Mutating an antibody Fv against a bacterial rhodanese domain

The antibody covers a patch of a bacterial rhodanese domain-containing protein where a helix near the N-terminus, a proline-containing loop and a short strand lie together.

Target sequence: MNILNWLPFGKVPEITVKQLNKTIDHVQILDVRTALEFRQSHIKGAINLPITQFNSAHIAKLNLDPTRPVVTICLSAHRSIPATRQLNKMNFNASQLQGGMREWWRRDQPCVKGD

Starting design: VH: EVQLVESGGGLIQPGGSLRLSCAASGLDFSFYLMSWVRQAPGKGLEWVSVITNVGNTNYADSVKGRFTISRDNSKNTLYLQMNSLRAEDTAVYYCARGSGAFDSWGQGTLVTVSS VL: DIQMTQSPSSLSASVGDRVTITCQASQDISSRLNWYQQKPGKAPKLLIYDASKLHTGVPSRFSGSGSGTDFTFTISSLQPEDIATYYCQQRKNLQLTFGQGTRLEIK

The two are predicted to dock like this:
């Protein structure tokens, strides 16, 4: 395991809330927060895979579409850094949401509850 | 409002090299998967190559080892370096944006490989 | 590699006819198939994505169905402006192969 790939710092591709909204019907949203955080508030259509379970075997079970962008989300765009790296290492087209769910909430964007 | 404009086509002898460019505007270029698709005169569409946001690539077998796709996200430009050109590479070359499907295409640029 | 085989390679039909084109994948691609229209001298235009979803602005006479290996594209009532070549494309992986195309003419 390359430990540097799992550290929550360094540069990865990013997308803003405004950019995400322009493409939301065509992206795959992967929320790496805890299941409890996800159930309380998340973006409609997002898939939850907590960062603690974020490995190639669990990612493969999601059957992600490699031709569509993947947007990773955490609370503040730190936990999603290593998730984005792992997805791009697996030849996905992945970017993280700049500012994470905090920025989504700050801009009063719509959320849903539950699984 | 998305515009993709190919350039660099022309007449070249077999064995020669040519570099195609695709200038993109009206989109968040660095977010998207980009592709080259070609069409020989009177023939069908042939996918040539694809590149992800972070530079991971794939190629059709017919061009592997001879063609190199690249992108410069700071210039919103996609490239195709074509080496060891053959008569069967004669085609219109299209630049296309990918997000599950090719929803935006350029007009194409003609490459003719002939003695 | 995933091979895409379209049938027929060409067809003629009358205005108002129902037109059906098929596409077969050499392996299971679930619903990861697109359909394109290309008129002479023009770039292709996306009609249908994910096998059955209509792209924005595409008339409702166009439809698609299927999953796995067998896919169908239908024009419910052929119009004169539908003269074109139609292509399927698989997107299961990053080898984005097209079918051979189906040339559609009006009788």
């Amino acid at each position: 395991m390359n430990i540097l790939n799992w550290l929550p710092f360094g540069k990865v591709p990013e997308i803003t809330v405004k950019q995400l909204n322009k493409t939301i019907d065509h992206v795959q949203i992967l929320d790496v927060r805890t299941a409890l955080e996800f159930r309380q508030s998340h973006i409609k259509g997002a898939i939850n895979l907590p960062i603690t379970q974020f490995n190639s075997a669990h990612i493969a079970k999601l059957n992600l579409d490699p031709t569509r962008p993947v947007v990773t989300i955490c609370l503040s765009a730190h936990r999603s850094i290593p998730a984005t790296r792992q997805l791009n290492k697996m030849n996905f087209n992945a970017s993280q949401l700049q500012g994470g769910m905090r920025e989504w909430w700050r801009r009063d964007q719509p959320c849903v509850k539950g699984d | 409002e998305v515009q993709l404009v190919e350039s660099g086509g022309g007449l070249i002898q077999p064995g020669g090299s040519l570099r195609l460019s695709c200038a993109a505007s009206g989109l968040d270029f660095s977010f998207y998967l980009m592709s080259w698709v070609r069409q020989a005169p009177g023939k069908g569409l042939e996918w040539v190559s694809v590149i992800t946001n972070v530079g991971n690539t794939n190629y059709a077998d017919s061009v592997k080892g001879r063609f190199t796709i690249s992108r410069d996200n700071s210039k919103n430009t996609l490239y195709l370096q074509m080496n060891s050109l053959r008569a069967e590479d004669t085609a219109v070359y299209y630049c296309a944006r990918g997000s599950g499907a090719f929803d935006s295409w350029g007009q194409g640029t003609l490459v003719t490989v002939s003695s | 590699d995933i091979q895409m085989t379209q049938s027929p390679s060409s067809l003629s039909a009358s205005v108002g006819d129902r037109v059906t084109i098929t596409c077969q994948a050499s392996q299971d691609i679930s619903s990861r198939l697109n359909w394109y229209q290309q008129k002479p001298g023009k770039a292709p235009k996306l009609l249908i994505y994910d096998a059955s979803k209509l792209h924005t602005g595409v008339p409702s006479r166009f439809s698609g169905s299927g999953s796995g290996t067998d896919f169908t594209f239908t024009i419910s009532s052929l119009q004169p402006e539908d003269i074109a070549t139609y292509y399927c494309q698989q997107r299961k992986n990053l080898q984005l192969t097209f079918g051979q195309g189906t040339r559609l003419e009006i009788k």

All structures and outcomes here come from structure prediction, and none is measured. Numbering runs sequentially along each chain, rather than by an antibody scheme. Antibody residues are marked heavy or light, and all others belong to the target.

At the start, heavy CDR-H1 lies against the helix at Gln19 and Thr23, and CDR-H2 meets the strand from Asn93 to Ser95. CDR-H3 and the light chain meet the loop around Asp65 and Thr67. Each round is compared with the working design, the best so far.

Round 1. Heavy L33T with heavy N56V is predicted to be deleterious. Heavy Asn56 hydrogen-bonds to Asn91 and the Asn88 backbone, whereas valine has no polar side-chain group and holds no lasting contact. Heavy position 33 only grazes the target before and after. The pose changes, and neither mutation can be blamed alone. The starting design stays.

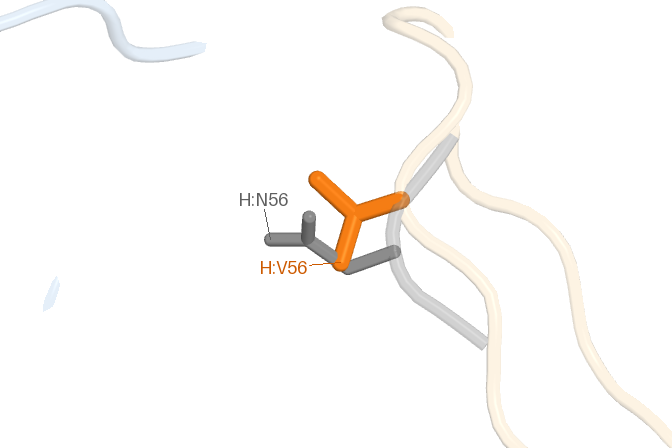
Heavy N56V, with the old binder laid onto the new pose and no target residue near enough to draw; close-ups show old side chains gray, new ones orange and target residues blue. Each close-up shows one of several predicted models, with close polar atoms joined by dashes; some don't hold up in repeat predictions, and the text doesn't count them.

Round 2. Heavy F31K with heavy G98E is far inferior by the score and is dropped. Heavy Phe31 fills a largely nonpolar site formed by Ile15, Thr23, Val27, Pro69, Val71 and Ser95, while heavy Gly98 just brushes Thr67. The variant cannot be placed with confidence. Burying either new charge could be costly, though no reliable contacts are available to confirm this.

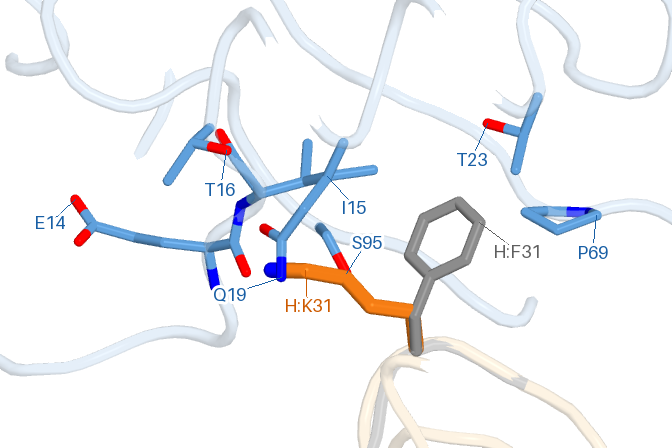
Heavy F31K laid onto the earlier pose, with target Ile15, Gln19, Thr23, Pro69 and Ser95.

Round 3. Heavy L33T returns with light R32K, and the pair is predicted to be deleterious. Heavy Thr33 now hydrogen-bonds to Asn93, but light Lys32 loses the arginine's bond to the Asn63 backbone and its contact with Asp65. The pose shifts again. Both variants with heavy Thr33 move, which casts suspicion on it without isolating it. Neither mutation is kept.

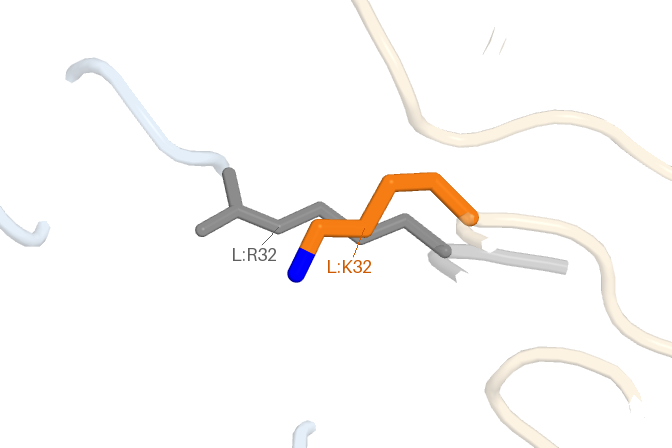
Light R32K, with the old binder laid onto the new pose and no target residue near enough to draw.

Round 4. Combining heavy F31Y and heavy S99H is predicted to be strongly deleterious. Heavy Tyr31 keeps the backbone bond to Asn93 but rests against only Ile15 and Gln19, so its hydroxyl may fit poorly in the nonpolar site. In CDR-H3, heavy His99 leans on His26 and Pro69, which the serine only skims. Either could be responsible, and both are discarded.

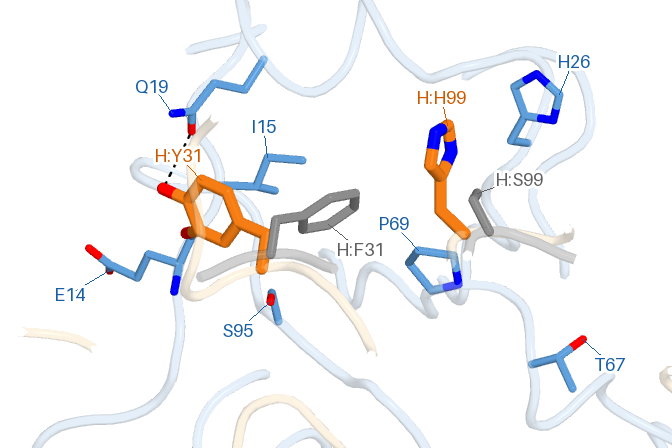
Heavy F31Y and S99H with target Ile15, Gln19, His26, Pro69 and Ser95.

Round 5. Heavy D28E with heavy L33K is far inferior by the score. Heavy Glu28 trades a hydrogen bond to Gln19 for a salt bridge with Lys22. Heavy Lys33 bonds to Asn88, Asn93 and the Phe92 backbone, where leucine makes only glancing contacts. These new bonds belong to a different pose and evidently do not make up for the rearrangement. The starting design remains.

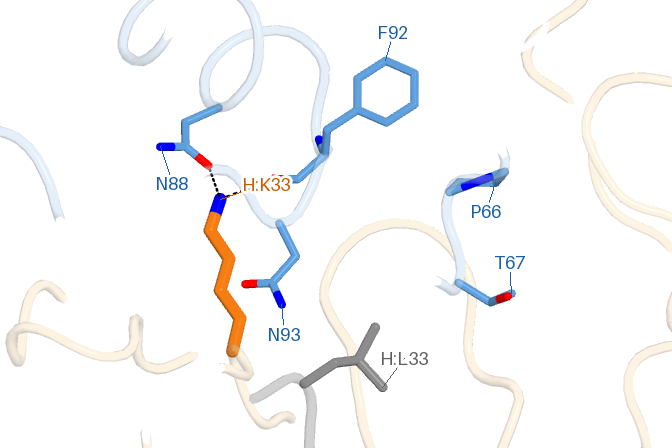
Heavy L33K with target Pro66, Thr67, Asn88, Phe92 and Asn93.

Round 6. On its own, light K92I is predicted to be deleterious and is rejected. The CDR-L3 lysine only grazes Pro66, and in an altered pose the isoleucine only grazes Lys89 and Asn91. Such faint contacts do not explain the result.

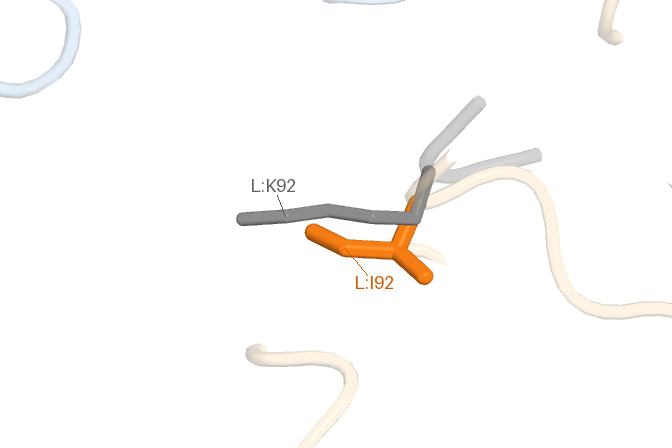
Light K92I, with the old binder laid onto the new pose and no target residue near enough to draw.

Round 7. Heavy F31V with light R91H is predicted to be beneficial. Heavy Val31 gives up the phenylalanine's broad contacts and rests on Gln19 and Thr23. Heavy Tyr32 now meets Thr23 and His26, and heavy Leu33 meets Pro69, although heavy Asp28 and heavy Asn53 each lose a hydrogen bond. Light His91 replaces a salt bridge to Asp65 with a hydrogen bond, keeps the bond to Thr67, and removes a positive charge near Arg68. Resettling of CDR-H1 or reduced repulsion could account for the gain. This becomes the working design.

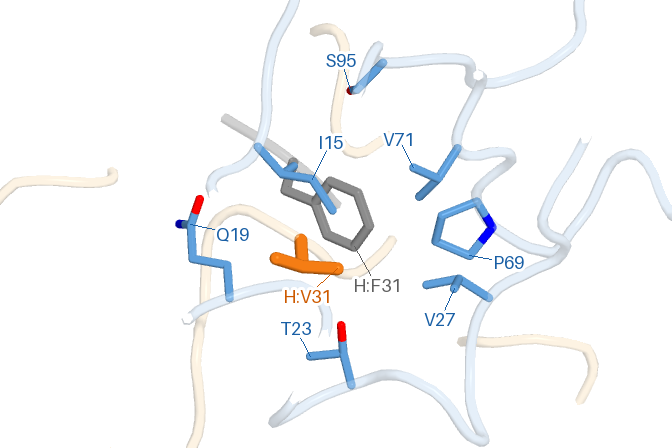
Heavy F31V with target Ile15, Gln19, Thr23, Val27 and Pro69.

Round 8. Heavy D28E, now alone, is superior by the score and is carried forward. The aspartate only brushes Gln19, Lys22 and Thr23. Glutamate lies against all three and forms a salt bridge with Lys22, probably because its extra methylene supplies the reach. This suggests that heavy L33K causes the loss in round 5, although the background differs.

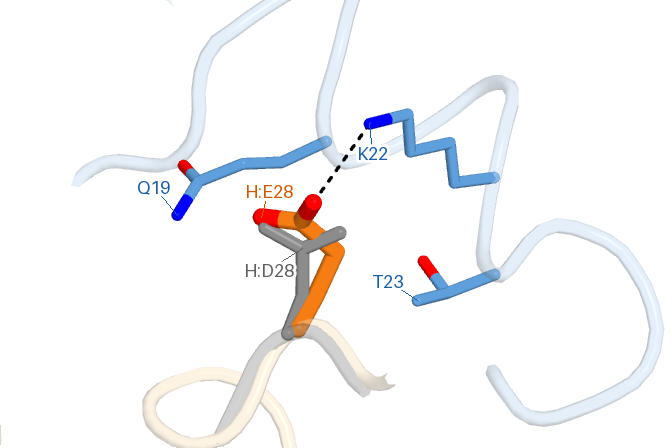
Heavy D28E with target Gln19, Lys22 and Thr23.

Round 9. Heavy V31T is predicted to be deleterious. Threonine keeps Thr23 and adds a backbone bond to His26 but loses Gln19. Heavy Glu28, heavy Tyr32 and heavy Leu33 each lose a packing contact too. Since the shape hardly changes, replacing a methyl with a hydroxyl is the likely cost. Valine stays.

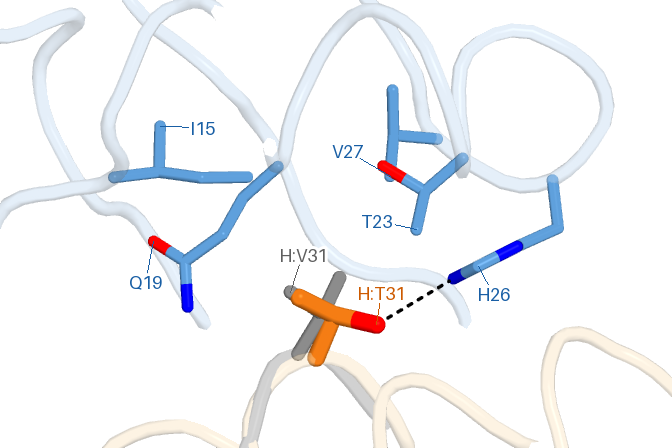
Heavy V31T with target Gln19, Thr23 and His26.

Round 10. By the score, heavy V31K with heavy T52Y is far inferior. Heavy Val31 sits against the helix and heavy Thr52 against Asn93, but the variant yields no trustworthy pose. This echoes the lysine in round 2, though a bulky tyrosine could also crowd the strand. Both mutations are dropped.

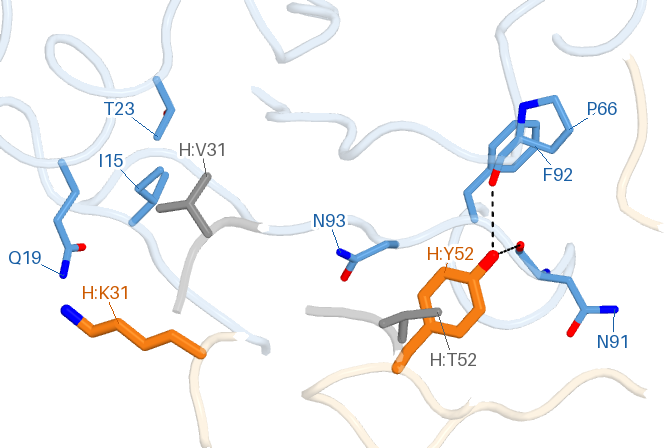
Heavy T52Y and V31K with target Gln19, Thr23, Phe92 and Asn93.

Round 11. The single mutation heavy N53P is predicted to be strongly deleterious. Heavy Asn53 touches Pro69 and hydrogen-bonds to the Asn93 backbone, whereas proline merely rests on Asn93. Proline cannot donate a hydrogen bond and may distort CDR-H2. Heavy Leu33 also loses Arg68 and Pro69, despite some new contacts nearby. Asparagine is retained.

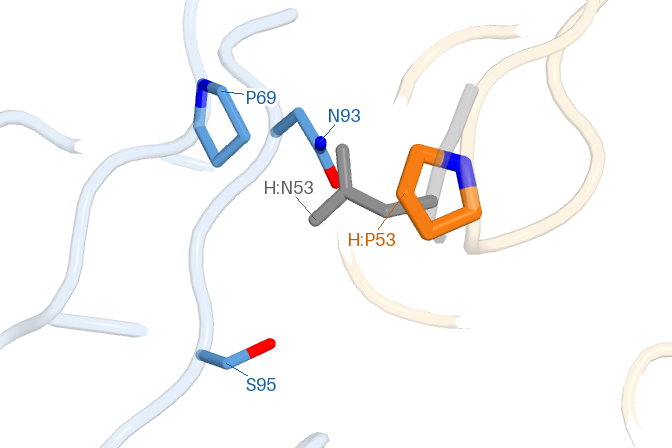
Heavy N53P with target Pro69, Asn93 and Ser95.

Round 12. Heavy Y32F with heavy G98L is superior by the score. Heavy Phe32 keeps Thr23 and His26 and adds Pro69, while heavy Leu98 reaches Thr67 where glycine has no stable contact. Heavy Val31 moves from the helix to Pro69 and bonds through its backbone to Asn93. Heavy Glu28 gains a bond to Gln19 as heavy Ser30 loses one. Better nonpolar packing around the target loop is a plausible cause, with the credit unassigned. Both mutations join the working design.

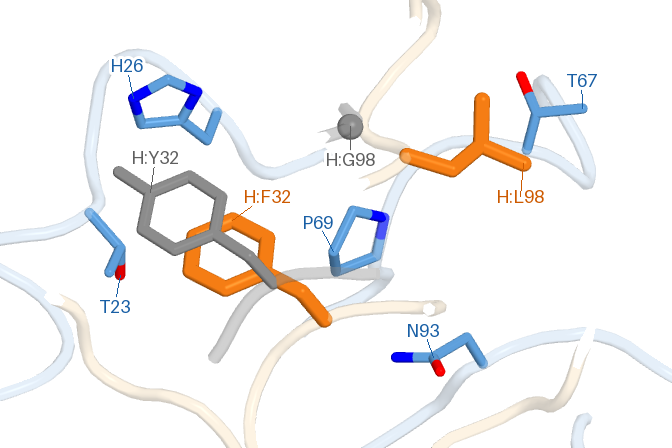
Heavy Y32F and G98L with target Thr23, His26, Thr67 and Pro69.

Round 13. Light N93Q is predicted to be neutral and is not adopted. Both amides only skim Pro66 and Thr67, so the added length seems to find little use. Elsewhere, heavy Ser99 gains a bond to His26 and heavy Leu33 loses Pro69.

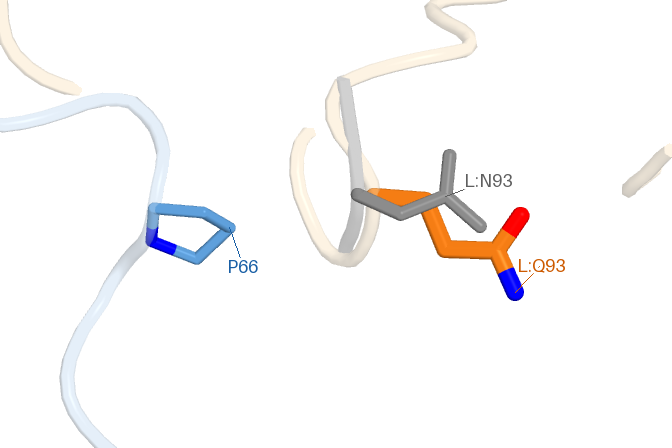
Light N93Q with target Pro66.

Round 14. Heavy V54I with heavy N56Y leaves the score about level. Isoleucine covers Pro13 and Asn88 as valine does. Heavy Tyr56 exchanges hydrogen bonds to Asn88 and Asn91 for packing on Asn91, suggesting that those bonds are replaceable. The working design stands.

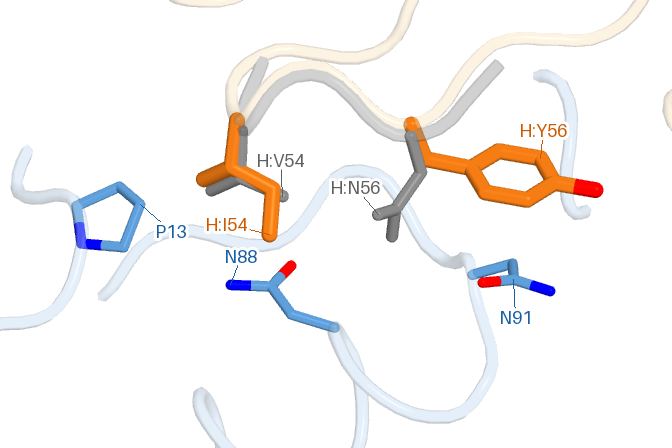
Heavy V54I and N56Y with target Pro13, Asn88 and Asn91.

Round 15. Together, light R32K and light D50P are predicted to be neutral and are set aside. Light Lys32 stays against Asp65 but loses the backbone bonds at Asn63 and Leu64. Light Pro50 removes both a salt bridge with Arg68 and a like charge near Asp65, effects that may cancel.

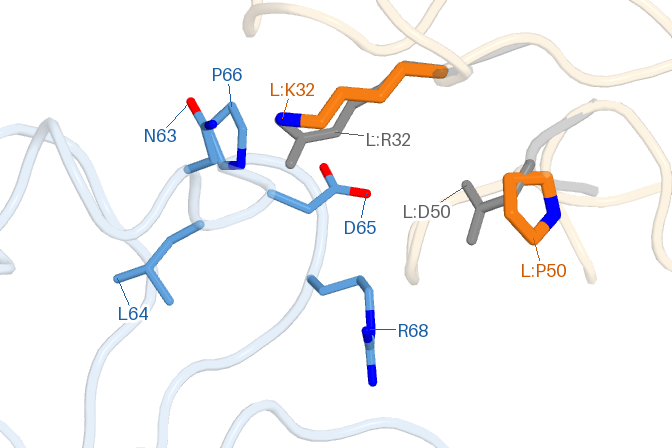
Light R32K and D50P with target Asn63, Leu64, Asp65 and Arg68.

Round 16. Light L94K is neither superior nor inferior by the score. Leucine lies on Pro66 and Thr67, while lysine keeps Pro66 and hydrogen-bonds to the Asn91 backbone. Its hydrocarbon stem apparently substitutes for part of the leucine. The mutation is not carried forward.

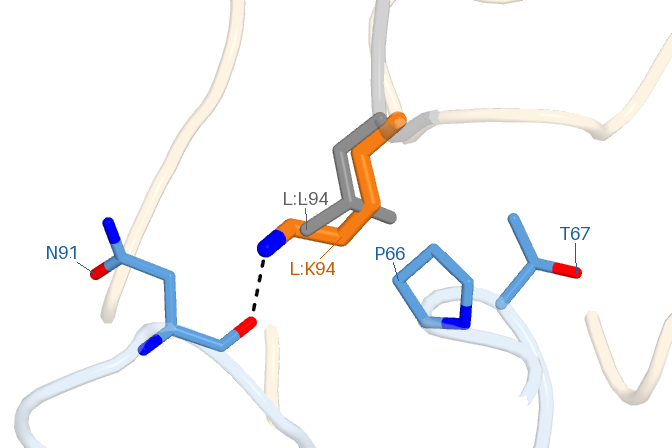
Light L94K with target Pro66, Thr67 and Asn91.

Round 17. Heavy N53Y is inferior by the score. Heavy Asn53 now bonds to Asn93, the Ala94 backbone and Ser95. Tyrosine keeps only the bond from its own backbone to Asn93 and lays its ring on Pro13. As with proline, losing the small amide beside the strand is the likely cost, and asparagine stays.

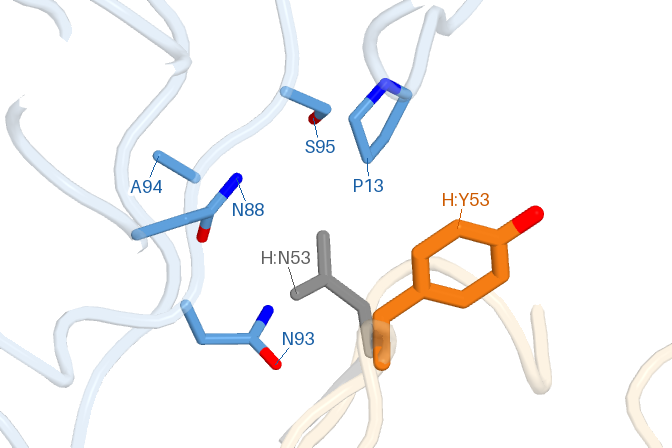
Heavy N53Y with target Pro13, Asn93, Ala94 and Ser95.

Round 18. For heavy R97S with light R32G, the prediction is neutral. Heavy Arg97 only brushes His26, light Arg32 contacts Asn63, Leu64 and Asp65, and neither replacement holds a contact. Small shifts in the heavy chain may compensate, but with round 15 this suggests that light Arg32 is dispensable here. The working design is unchanged.

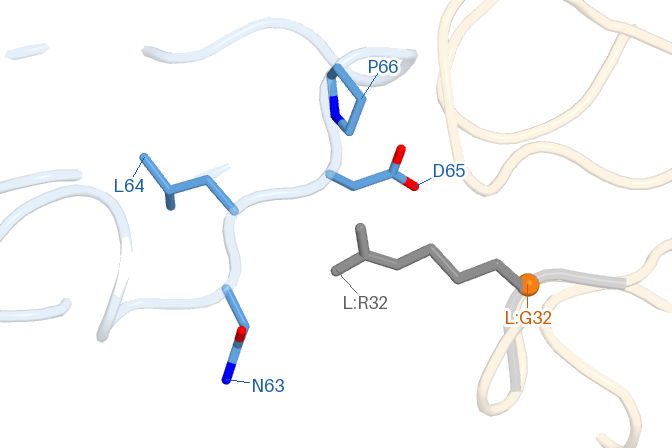
Light R32G with target Asn63, Leu64, Asp65 and Pro66.

The best design is the one from round 12, carrying heavy D28E, F31V, Y32F and G98L and light R91H. It is far superior to the start by the score, and its interface is predicted with confidence.

Final design: VH: EVQLVESGGGLIQPGGSLRLSCAASGLEFSVFLMSWVRQAPGKGLEWVSVITNVGNTNYADSVKGRFTISRDNSKNTLYLQMNSLRAEDTAVYYCARLSGAFDSWGQGTLVTVSS VL: DIQMTQSPSSLSASVGDRVTITCQASQDISSRLNWYQQKPGKAPKLLIYDASKLHTGVPSRFSGSGSGTDFTFTISSLQPEDIATYYCQQHKNLQLTFGQGTRLEIK

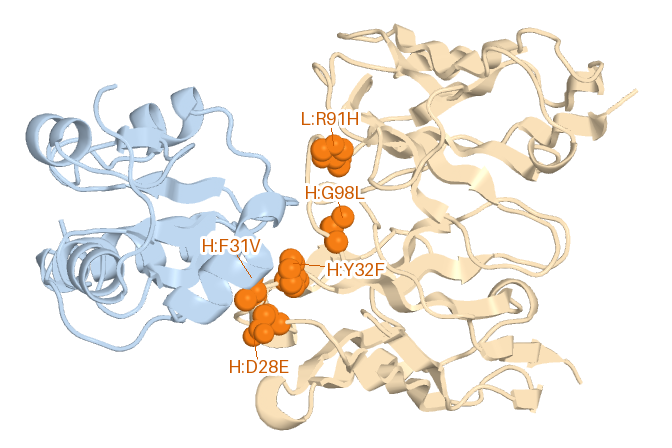
The final complex, with the target pale blue, the binder pale orange and side chains that differ from the start as orange spheres.

For this target, the predictions favor nonpolar cover over Thr23, His26, Thr67 and Pro69, supplied by heavy Val31, Phe32, Leu33 and Leu98. They favor an acid long enough to reach Lys22, as heavy Glu28 does, and a small amide at heavy position 53 to bond with the strand from Asn93 to Ser95. Light His91 bonds to Asp65 and Thr67 without placing an arginine beside Arg68, although it is tested only with a partner mutation. Heavy positions 54 and 56 and light positions 32, 50, 93 and 94 appear more tolerant in the improved design.

The predictions disfavor threonine at heavy position 31, proline or tyrosine at heavy 53, and isoleucine at light 92. Lysine or tyrosine at heavy 31, polar replacements for heavy Leu33 and glutamate at heavy 98 also look best avoided, with less certainty because each appears only in pairs.